Student: The target is a polymerase nucleotidyl transferase domain-containing protein.

Target sequence: MIKPKKIKVIIKRISEKIQREYRPQKIILFGSYAWGKPGRYSDIDLFIIKKTKARHIDRSIEIRKILTKENGMVGLDPIVYTPDETDHRLRIGDDFIRKIMAKGMVLYG

Starting minibinder: NVEEIIRVFSRTEGYQLTLNYLMKLIKKASAAYVEYRARKKIRSPLKKLAESGKVDPEGVELAVEVLAAELIKKAEEIVKKQ

Co-folded model of the target and the binder:
């Protein structure tokens, strides 16, 4: 298991680099590191709100290119929605997006 | 080559295991969650194939997106026939 103090440093570094190089509107930590019991190999799950015309398929690839070394050996799973996409999912009652917005840990925005 | 990565994965047990998992999940979960879980179920075995040299690592993330869409659509079609 990565020590709790070290994982917090890694998450902070990741958030800061995304802020600087991708310029999103919001970054939310969710999943085991936010509301669960992280295990030895748990991924860092990030929900990122970014106004963009890029296709869904290209967004996560762009984040991974920015984060070539910051996550060390910890897995990273970014999800990127636009503000409009996020608002739409909330309006139609998407339980997953609702949980992220309600219980996730806001890292930026 | 993304097509080659998809072809290799489709011949593994991981393909059918993922399909069966998604068939159960789409009955209970939102579309966003299904997409999230599909990507995780596909990415792990593809990363292992890339680490062992069986597929090109450069195309893995694109292959994950394409496979997730394909398998979700296939799972939905099968569940509708039940």
């Amino acid at each position: 298991m990565i020590k709790p103090k070290k994982i917090k440093v890694i998450i902070k570094r990741i958030s800061e680099k995304i802020q600087r190089e991708y310029r999103p509107q919001k970054i939310i930590l969710f999943g085991s590191y936010a509301w669960g019991k992280p295990g030895r190999y748990s991924d860092i799950d990030l929900f990122i709100i970014k106004k963009t015309k890029a296709r869904h398929i290209d967004r996560s690839i762009e984040i991974r290119k920015i984060l070539t070394k910051e996550n060390g050996m910890v897995g990273l799973d970014p999800i990127v929605y636009t503000p409009d996409e996020t608002d739409h999912r909330l309006r139609i009652g998407d339980d997953f997006i609702r949980k992220i917005m309600a219980k996730g840990m806001v890292l930026y925005g | 080559n993304v097509e080659e990565i998809i072809r290799v994965f489709s011949r593994t047990e991981g393909y059918q295991l993922t399909l069966n998992y998604l068939m159960k999940l789409i009955k209970k979960a939102s579309a966003a969650y299904v997409e999230y879980r599909a990507r995780k179920k596909i990415r792990s075995p593809l990363k292992k194939l890339a680490e062992s040299g069986k597929v090109d690592p450069e195309g893995v993330e694109l292959a994950v997106e394409v496979l997730a869409a394909e398998l979700i659509k296939k799972a939905e079609e099968i569940v509708k026939k039940q």

Tutor: Every structure and effect we discuss is a computed prediction, with no experiment to confirm it.

Student: Binder E61, in helix 4, lies against target R64 and forms a salt bridge with it. Should E61P be avoided?

Tutor: Not necessarily; it's predicted to be neutral. Proline still touches R64 but cannot pair with its charge, which suggests that the bridge adds little here. The starting sequence remains our working design, the one each mutant is built on and compared with.

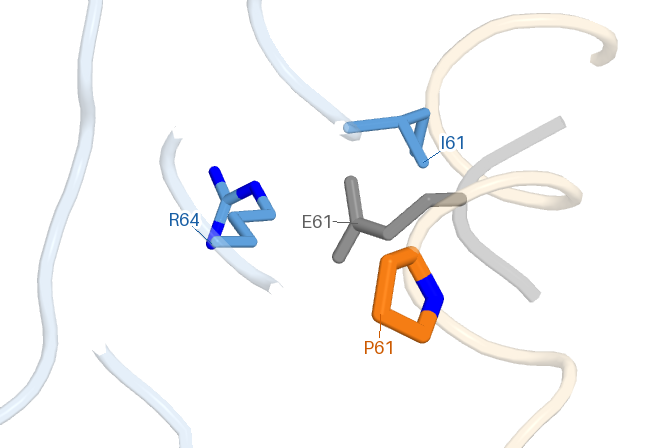
E61P beside target I61 and R64, with the old side chain gray, the new one orange and target residues blue. Throughout, dashed lines are the polar contacts of just the one model drawn; some don't hold up in repeat predictions, and the text doesn't count them.

Student: In helix 3, binder Y36 contacts target F30, D45, I79 and F96, and hydrogen-bonds to D45. Is the predicted effect of Y36S positive, negative or null?

Tutor: Null, so tyrosine stays. Serine only grazes target D45 and I79. Elsewhere, binder E35 gains a hydrogen bond to target H56 while helix 4 loses some packing. The new bond might compensate, but the contacts don't really explain why losing the ring costs so little.

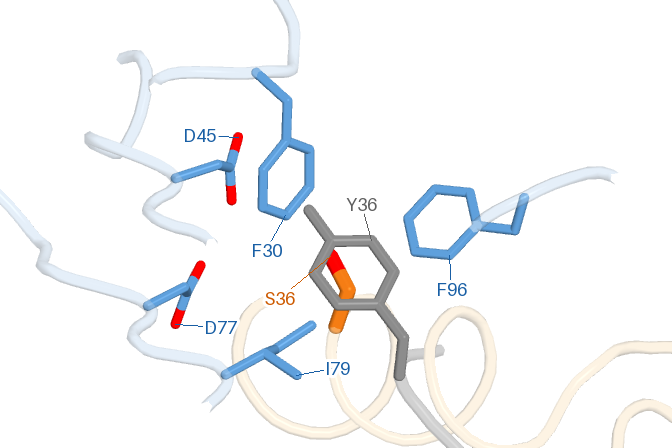
Y36S with target F30, D45, D77, I79 and F96.

Student: Also in helix 3, binder A32 touches target I97, and binder Y33 touches target F96. Is A32N/Y33L tolerated without loss of predicted affinity?

Tutor: No, the model loses affinity. Asparagine hydrogen-bonds to target Y81 and D94 and fits against Y81, F96 and I97. Leucine keeps the F96 contact, while binder Y36 leaves target I79. Burying a polar amide may cost more than its bonds repay, though neither mutation can be blamed separately.

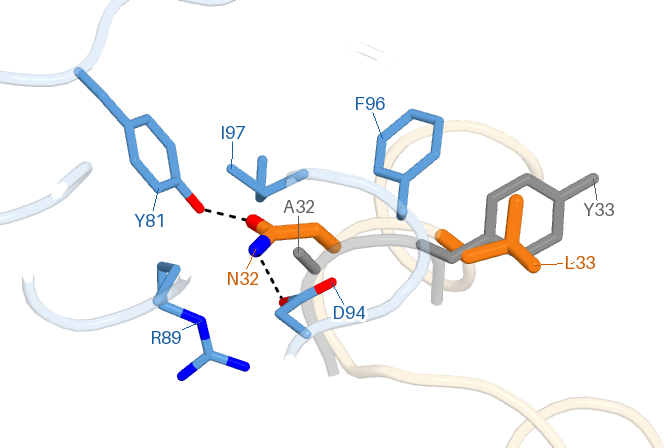
A32N/Y33L among target Y81, D94, F96 and I97.

Student: Back to binder E61 and its bridge to target R64. Is the E61Y mutant expected to be a stronger binder?

Tutor: No, it's expected to bind about as well. Tyrosine rests against R64 without the bridge, and binder E65 picks up contact with target S60. An uncharged side chain seems sufficient here.

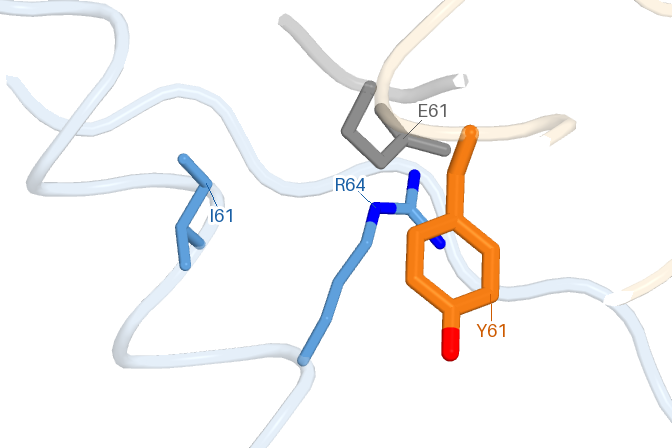
E61Y next to target I61 and R64.

Student: Would E61R, reversing the charge that faces target R64, make the binder behave any differently from the working design?

Tutor: Yes, it's predicted to bind more weakly. The arginine touches target R64 and hydrogen-bonds to N71, and binder E65 again meets target S60. Bringing two positive side chains together plausibly outweighs those gains.

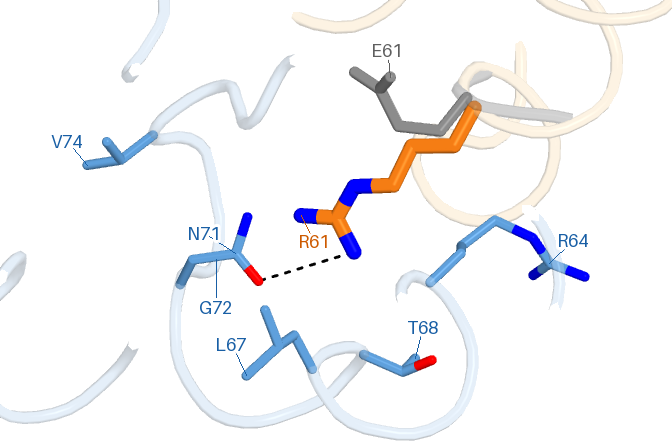
E61R near target R64 and N71, with the old binder overlaid on the new pose.

Student: Should E61F, which replaces that same salt-bridging glutamate with a nonpolar ring, be avoided?

Tutor: Not necessarily; the computed effect is neutral. Phenylalanine lies against target S60 and R64. Of the replacements tried here, only the positive one hurts, pointing to charge more than shape. The working design keeps E61.

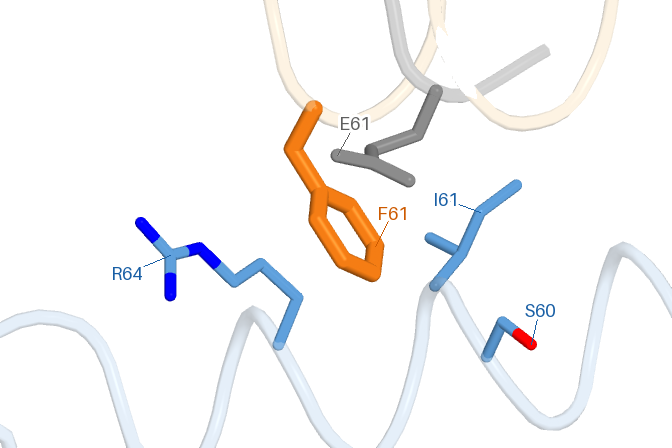
E61F alongside target S60, I61 and R64.

Student: Binder A31, at the start of helix 3, only brushes target R89. Is the effect of A31P on modelled affinity positive, negative or null?

Tutor: Positive in the model, and A31P enters the working design. Proline settles against R89, binder A32 reaches target Y81, and binder E35 hydrogen-bonds to target H56. Some contacts go, including binder Y36's hydrogen bond to target D45 and its contact with I79. Proline often suits a helix's first turn, so it may steady the backbone as well as add packing.

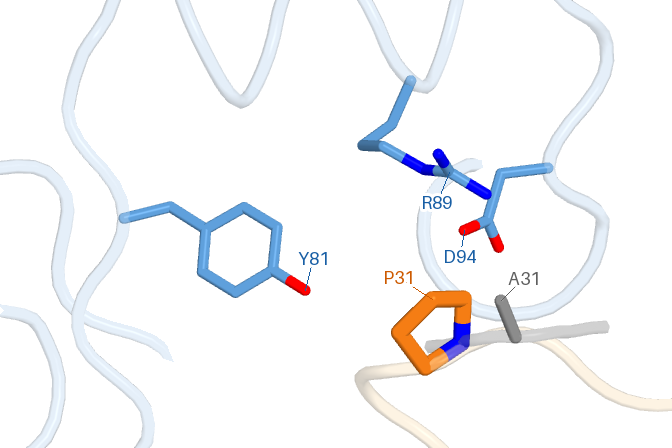
A31P with target Y81, R89 and D94.

Student: Binder A32 now nestles among target Y81, F96 and I97. Is A32E tolerated?

Tutor: No, predicted affinity falls sharply. Glutamate hydrogen-bonds to target Y81 and bridges to R89, but loses F96 and I97 and approaches the negative D94. Binder S30 also loses its hydrogen bond to that aspartate. A charged group seems a poor fit for this largely hydrophobic spot.

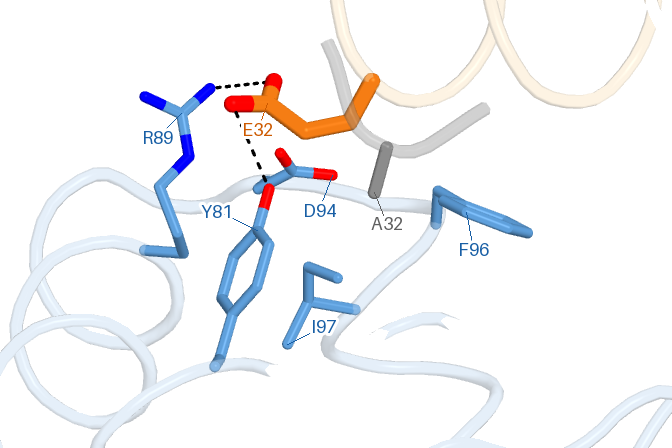
A32E amid target Y81, R89, D94, F96 and I97.

Student: Binder K40, in helix 3, forms salt bridges with target D43, D45 and D77. Is K40R a stronger binder in the predictions?

Tutor: No, it's predicted to bind about as well, so lysine stays. Arginine bridges only to D43. Having a positive charge near this acidic cluster may matter more than the exact pairings.

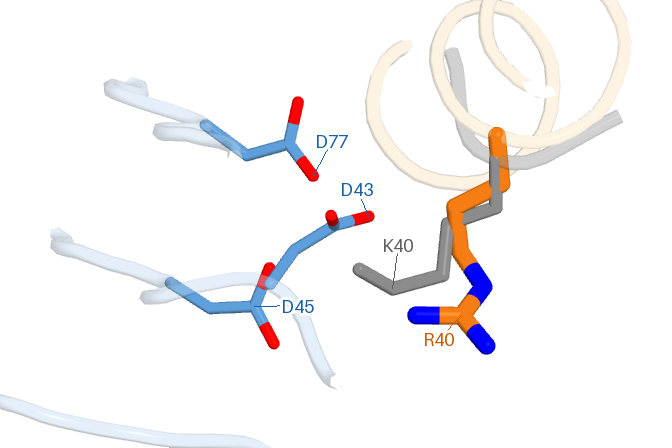
K40R facing target D43, D45 and D77.

Student: A turn along, binder R43 bridges to target D43 and D77 and hydrogen-bonds to the L76 backbone, though it sits near the positive R64. Would R43V bind any differently from the working design?

Tutor: Yes, far more weakly, by prediction. Valine hardly reaches target D43, and the bridges and backbone bond vanish. Binder R39 pairs with target D77 instead, evidently without making up the loss. Arginine's reach and charge appear well worth any repulsion from R64.

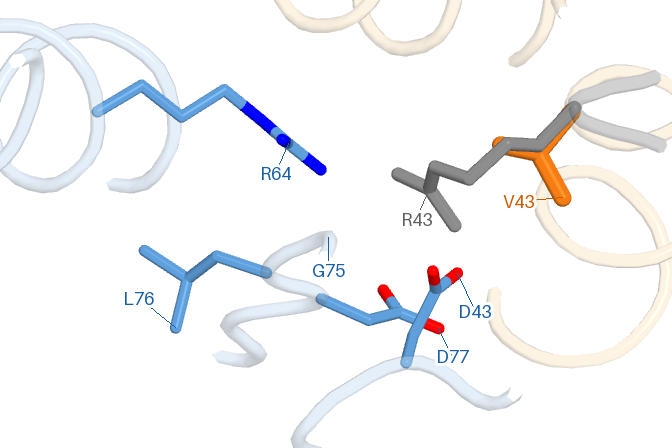
R43V with target D43, R64, L76 and D77.

Student: Binder E35, in helix 3, touches target H56 and hydrogen-bonds to it. Should E35R be avoided?

Tutor: Yes, computed binding drops steeply. Arginine makes only glancing contact with H56. Binder P31 also parts from target R89, and binder E65 loses a hydrogen bond to target S60. The histidine probably favors an acceptor such as glutamate, a role arginine's side chain cannot fill.

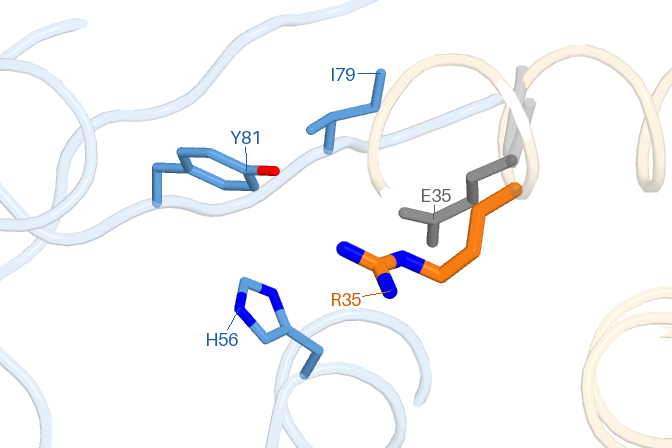
E35R near target H56, I79 and Y81.

Student: Binder S30, in the loop before helix 3, hydrogen-bonds to target D94. Is the effect of S30V positive, negative or null?

Tutor: Strongly negative for predicted affinity. Valine touches D94 but has no hydroxyl to offer it, and binder A32 slips away from target Y81. Covering a carboxylate while removing its bonding partner is the likely cost.

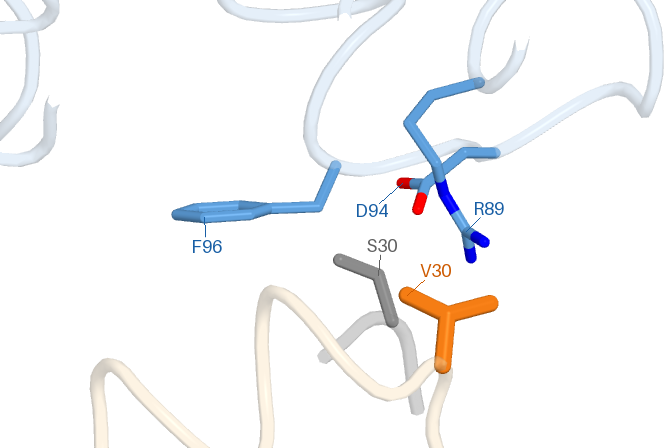
S30V beside target R89, D94 and F96.

Student: Binder Y33 leans on target F96. Is Y33F tolerated?

Tutor: Yes, with modelled affinity essentially unchanged. Phenylalanine keeps that contact, although binder A32 loses touch with target Y81. The hydroxyl looks dispensable, but with nothing gained, the working design retains tyrosine.

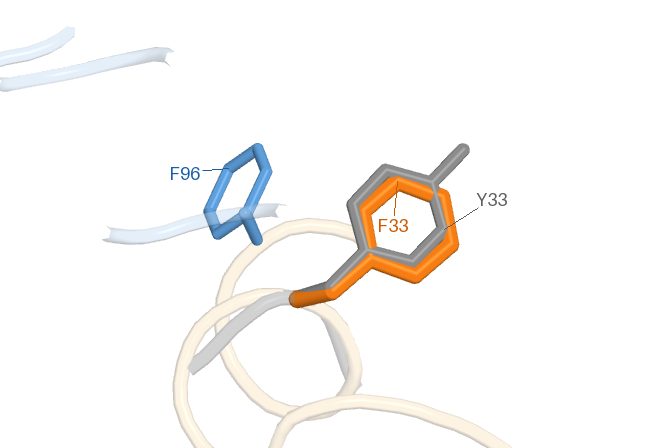
Y33F next to target F96.

Student: In helix 4, binder E65 hydrogen-bonds to target S60 and lies along R64, forming a salt bridge. Is the E65D mutant predicted to be a stronger binder?

Tutor: Yes, stronger in the model, so it becomes the working design. Aspartate keeps the bridge but gives up the other contacts, while binder E61 regains packing against target R64. A shorter side chain may let the helix sit more comfortably, though the contacts alone don't establish why.

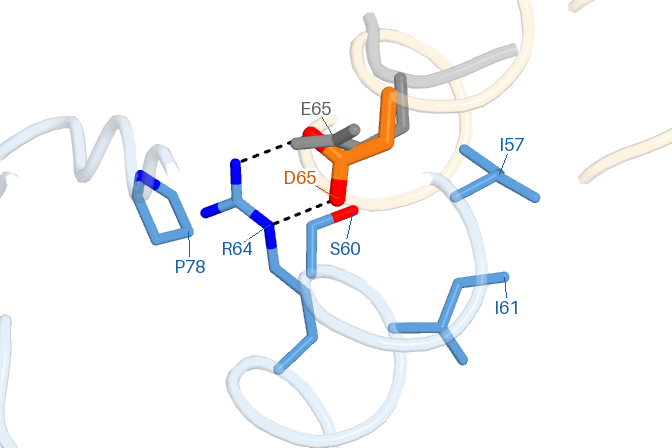
E65D with target I57, S60, I61 and R64.

Student: Binder R39, in helix 3, touches target D77 and P78, hydrogen-bonds to the P78 backbone and lies near the positive R64. Would R39M change predicted binding?

Tutor: No, essentially not, and the working design stays as it is. Methionine contacts target D77 and I79, and binder E61 gains a hydrogen bond to the backbone of target L76. Relief from repulsion and the new contacts may roughly balance what arginine provides.

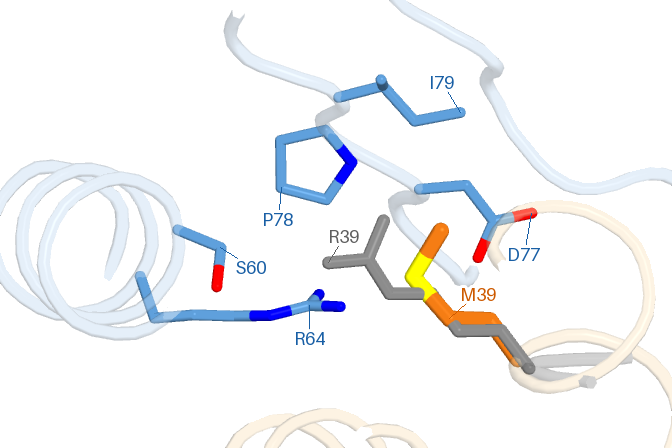
R39M among target R64, D77, P78 and I79.

Student: Binder A32 currently sits against target F96 and I97. Should A32K be avoided?

Tutor: Yes, predicted binding drops a great deal. The modelled complex is too uncertain for its contacts to be read. Since glutamate also fares badly, this position probably needs something small and nonpolar.

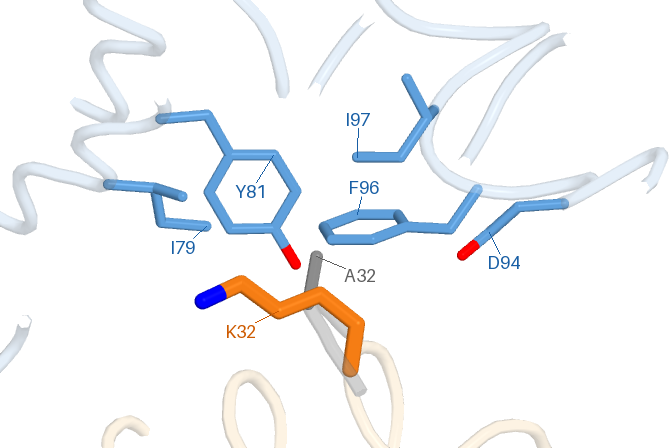
A32K with target Y81, D94, F96 and I97.

Student: Binder Y36 now touches target F30, D45 and F96, while binder R39 still meets target D77 and P78. Is the effect of Y36W/R39M positive, negative or null?

Tutor: Positive for computed affinity, and both mutations join the working design. Tryptophan keeps the tyrosine's contacts, extends to target D77 and I79, and hydrogen-bonds to D45. Methionine also lies against D77 and I79. Because R39M alone is neutral, the larger ring likely drives the gain, possibly with help from methionine.

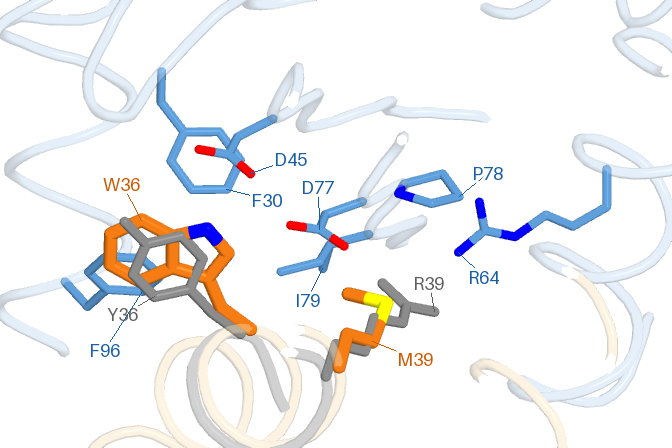
Y36W/R39M with target F30, D45, D77, I79 and F96.

Student: Binder D65 rests against target R64 and forms a salt bridge with it. Is D65S tolerated?

Tutor: Yes, and predicted affinity even improves, so serine is carried forward. It hydrogen-bonds to target S60 and R64 while still touching the arginine. Binder V64 now meets target R64, binder V66 meets target I61, and binder E61 trades its packing against R64 for a backbone hydrogen bond. A small polar residue may let helix 4 settle closer, repaying the lost bridge.

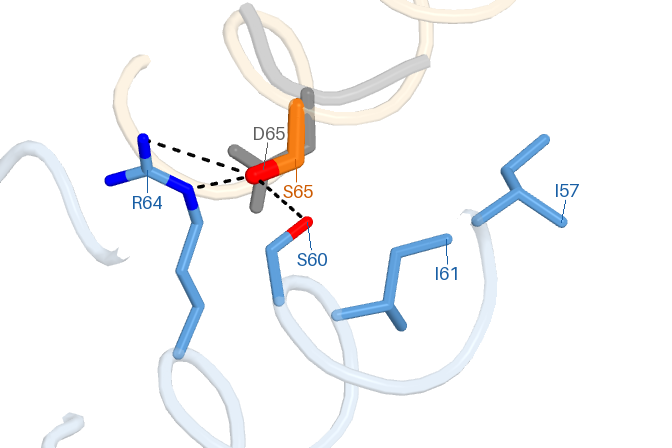
D65S beside target I57, S60, I61 and R64.

Student: Binder K40 bridges to target D43, D45 and D77. Binder R43 shares D43 and D77, touches target G75 and bonds to the L76 backbone. Is K40N/R43L expected to be a stronger binder?

Tutor: No, it's expected to be far weaker. The binder cannot be placed reliably, so its new contacts are unknown. Removing both positive charges from the acidic cluster is a plausible cause, consistent with R43V, but the share due to K40N can't be separated.

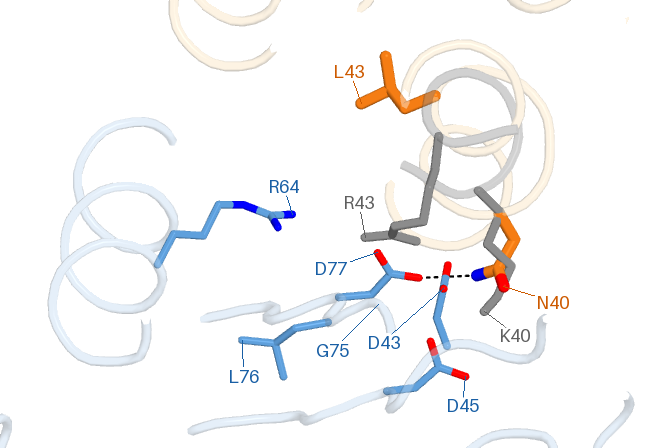
K40N/R43L with target D43, D45, G75, L76 and D77.

Student: Which design comes out best overall?

Tutor: The one carrying A31P/Y36W/R39M/E65S relative to the start. It is predicted to bind far better than the starting design, and its interface is modelled with confidence.

Final sequence: NVEEIIRVFSRTEGYQLTLNYLMKLIKKASPAYVEWRAMKKIRSPLKKLAESGKVDPEGVELAVSVLAAELIKKAEEIVKKQ

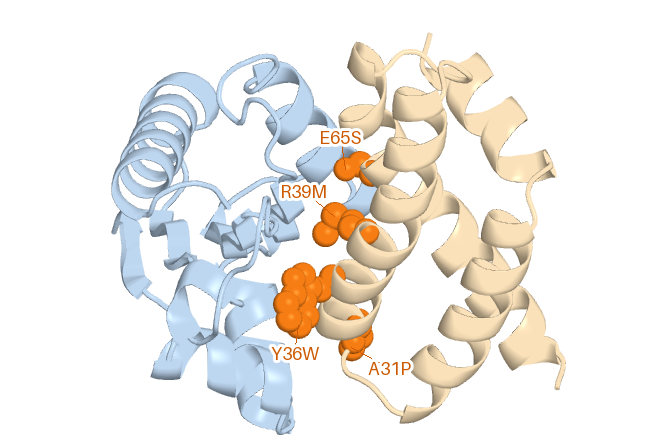
The whole final complex, with the target pale blue, the binder pale orange and side chains that differ from the start as orange spheres.

Student: What does this target want from a binder?

Tutor: The predictions favor a helix 3 that spans both a hydrophobic surface and an acidic cluster. For the first, they favor a small nonpolar residue at binder position 32, against target Y81, F96 and I97, and tryptophan at 36, covering target F30, I79 and F96 while bonding to D45. Either tyrosine or phenylalanine serves at 33, and methionine is acceptable at 39. For the cluster of target D43, D45 and D77, they favor long positive side chains: arginine at binder position 43, and lysine or arginine at 40.

Around that core, they favor binder S30 donating a hydrogen bond to target D94, binder P31 against target R89, and binder E35 bonding to target H56. On helix 4, a small polar residue at 65 suits target S60 and R64, while position 61 accepts varied shapes.

The predictions argue against either charge at binder position 32, arginine at 35 or 61, valine in place of the serine at 30, and loss of the arginine at 43. They also caution against judging a mutation by its salt bridges alone, since A32E makes a new one and fares far worse, while D65S gives one up and fares better.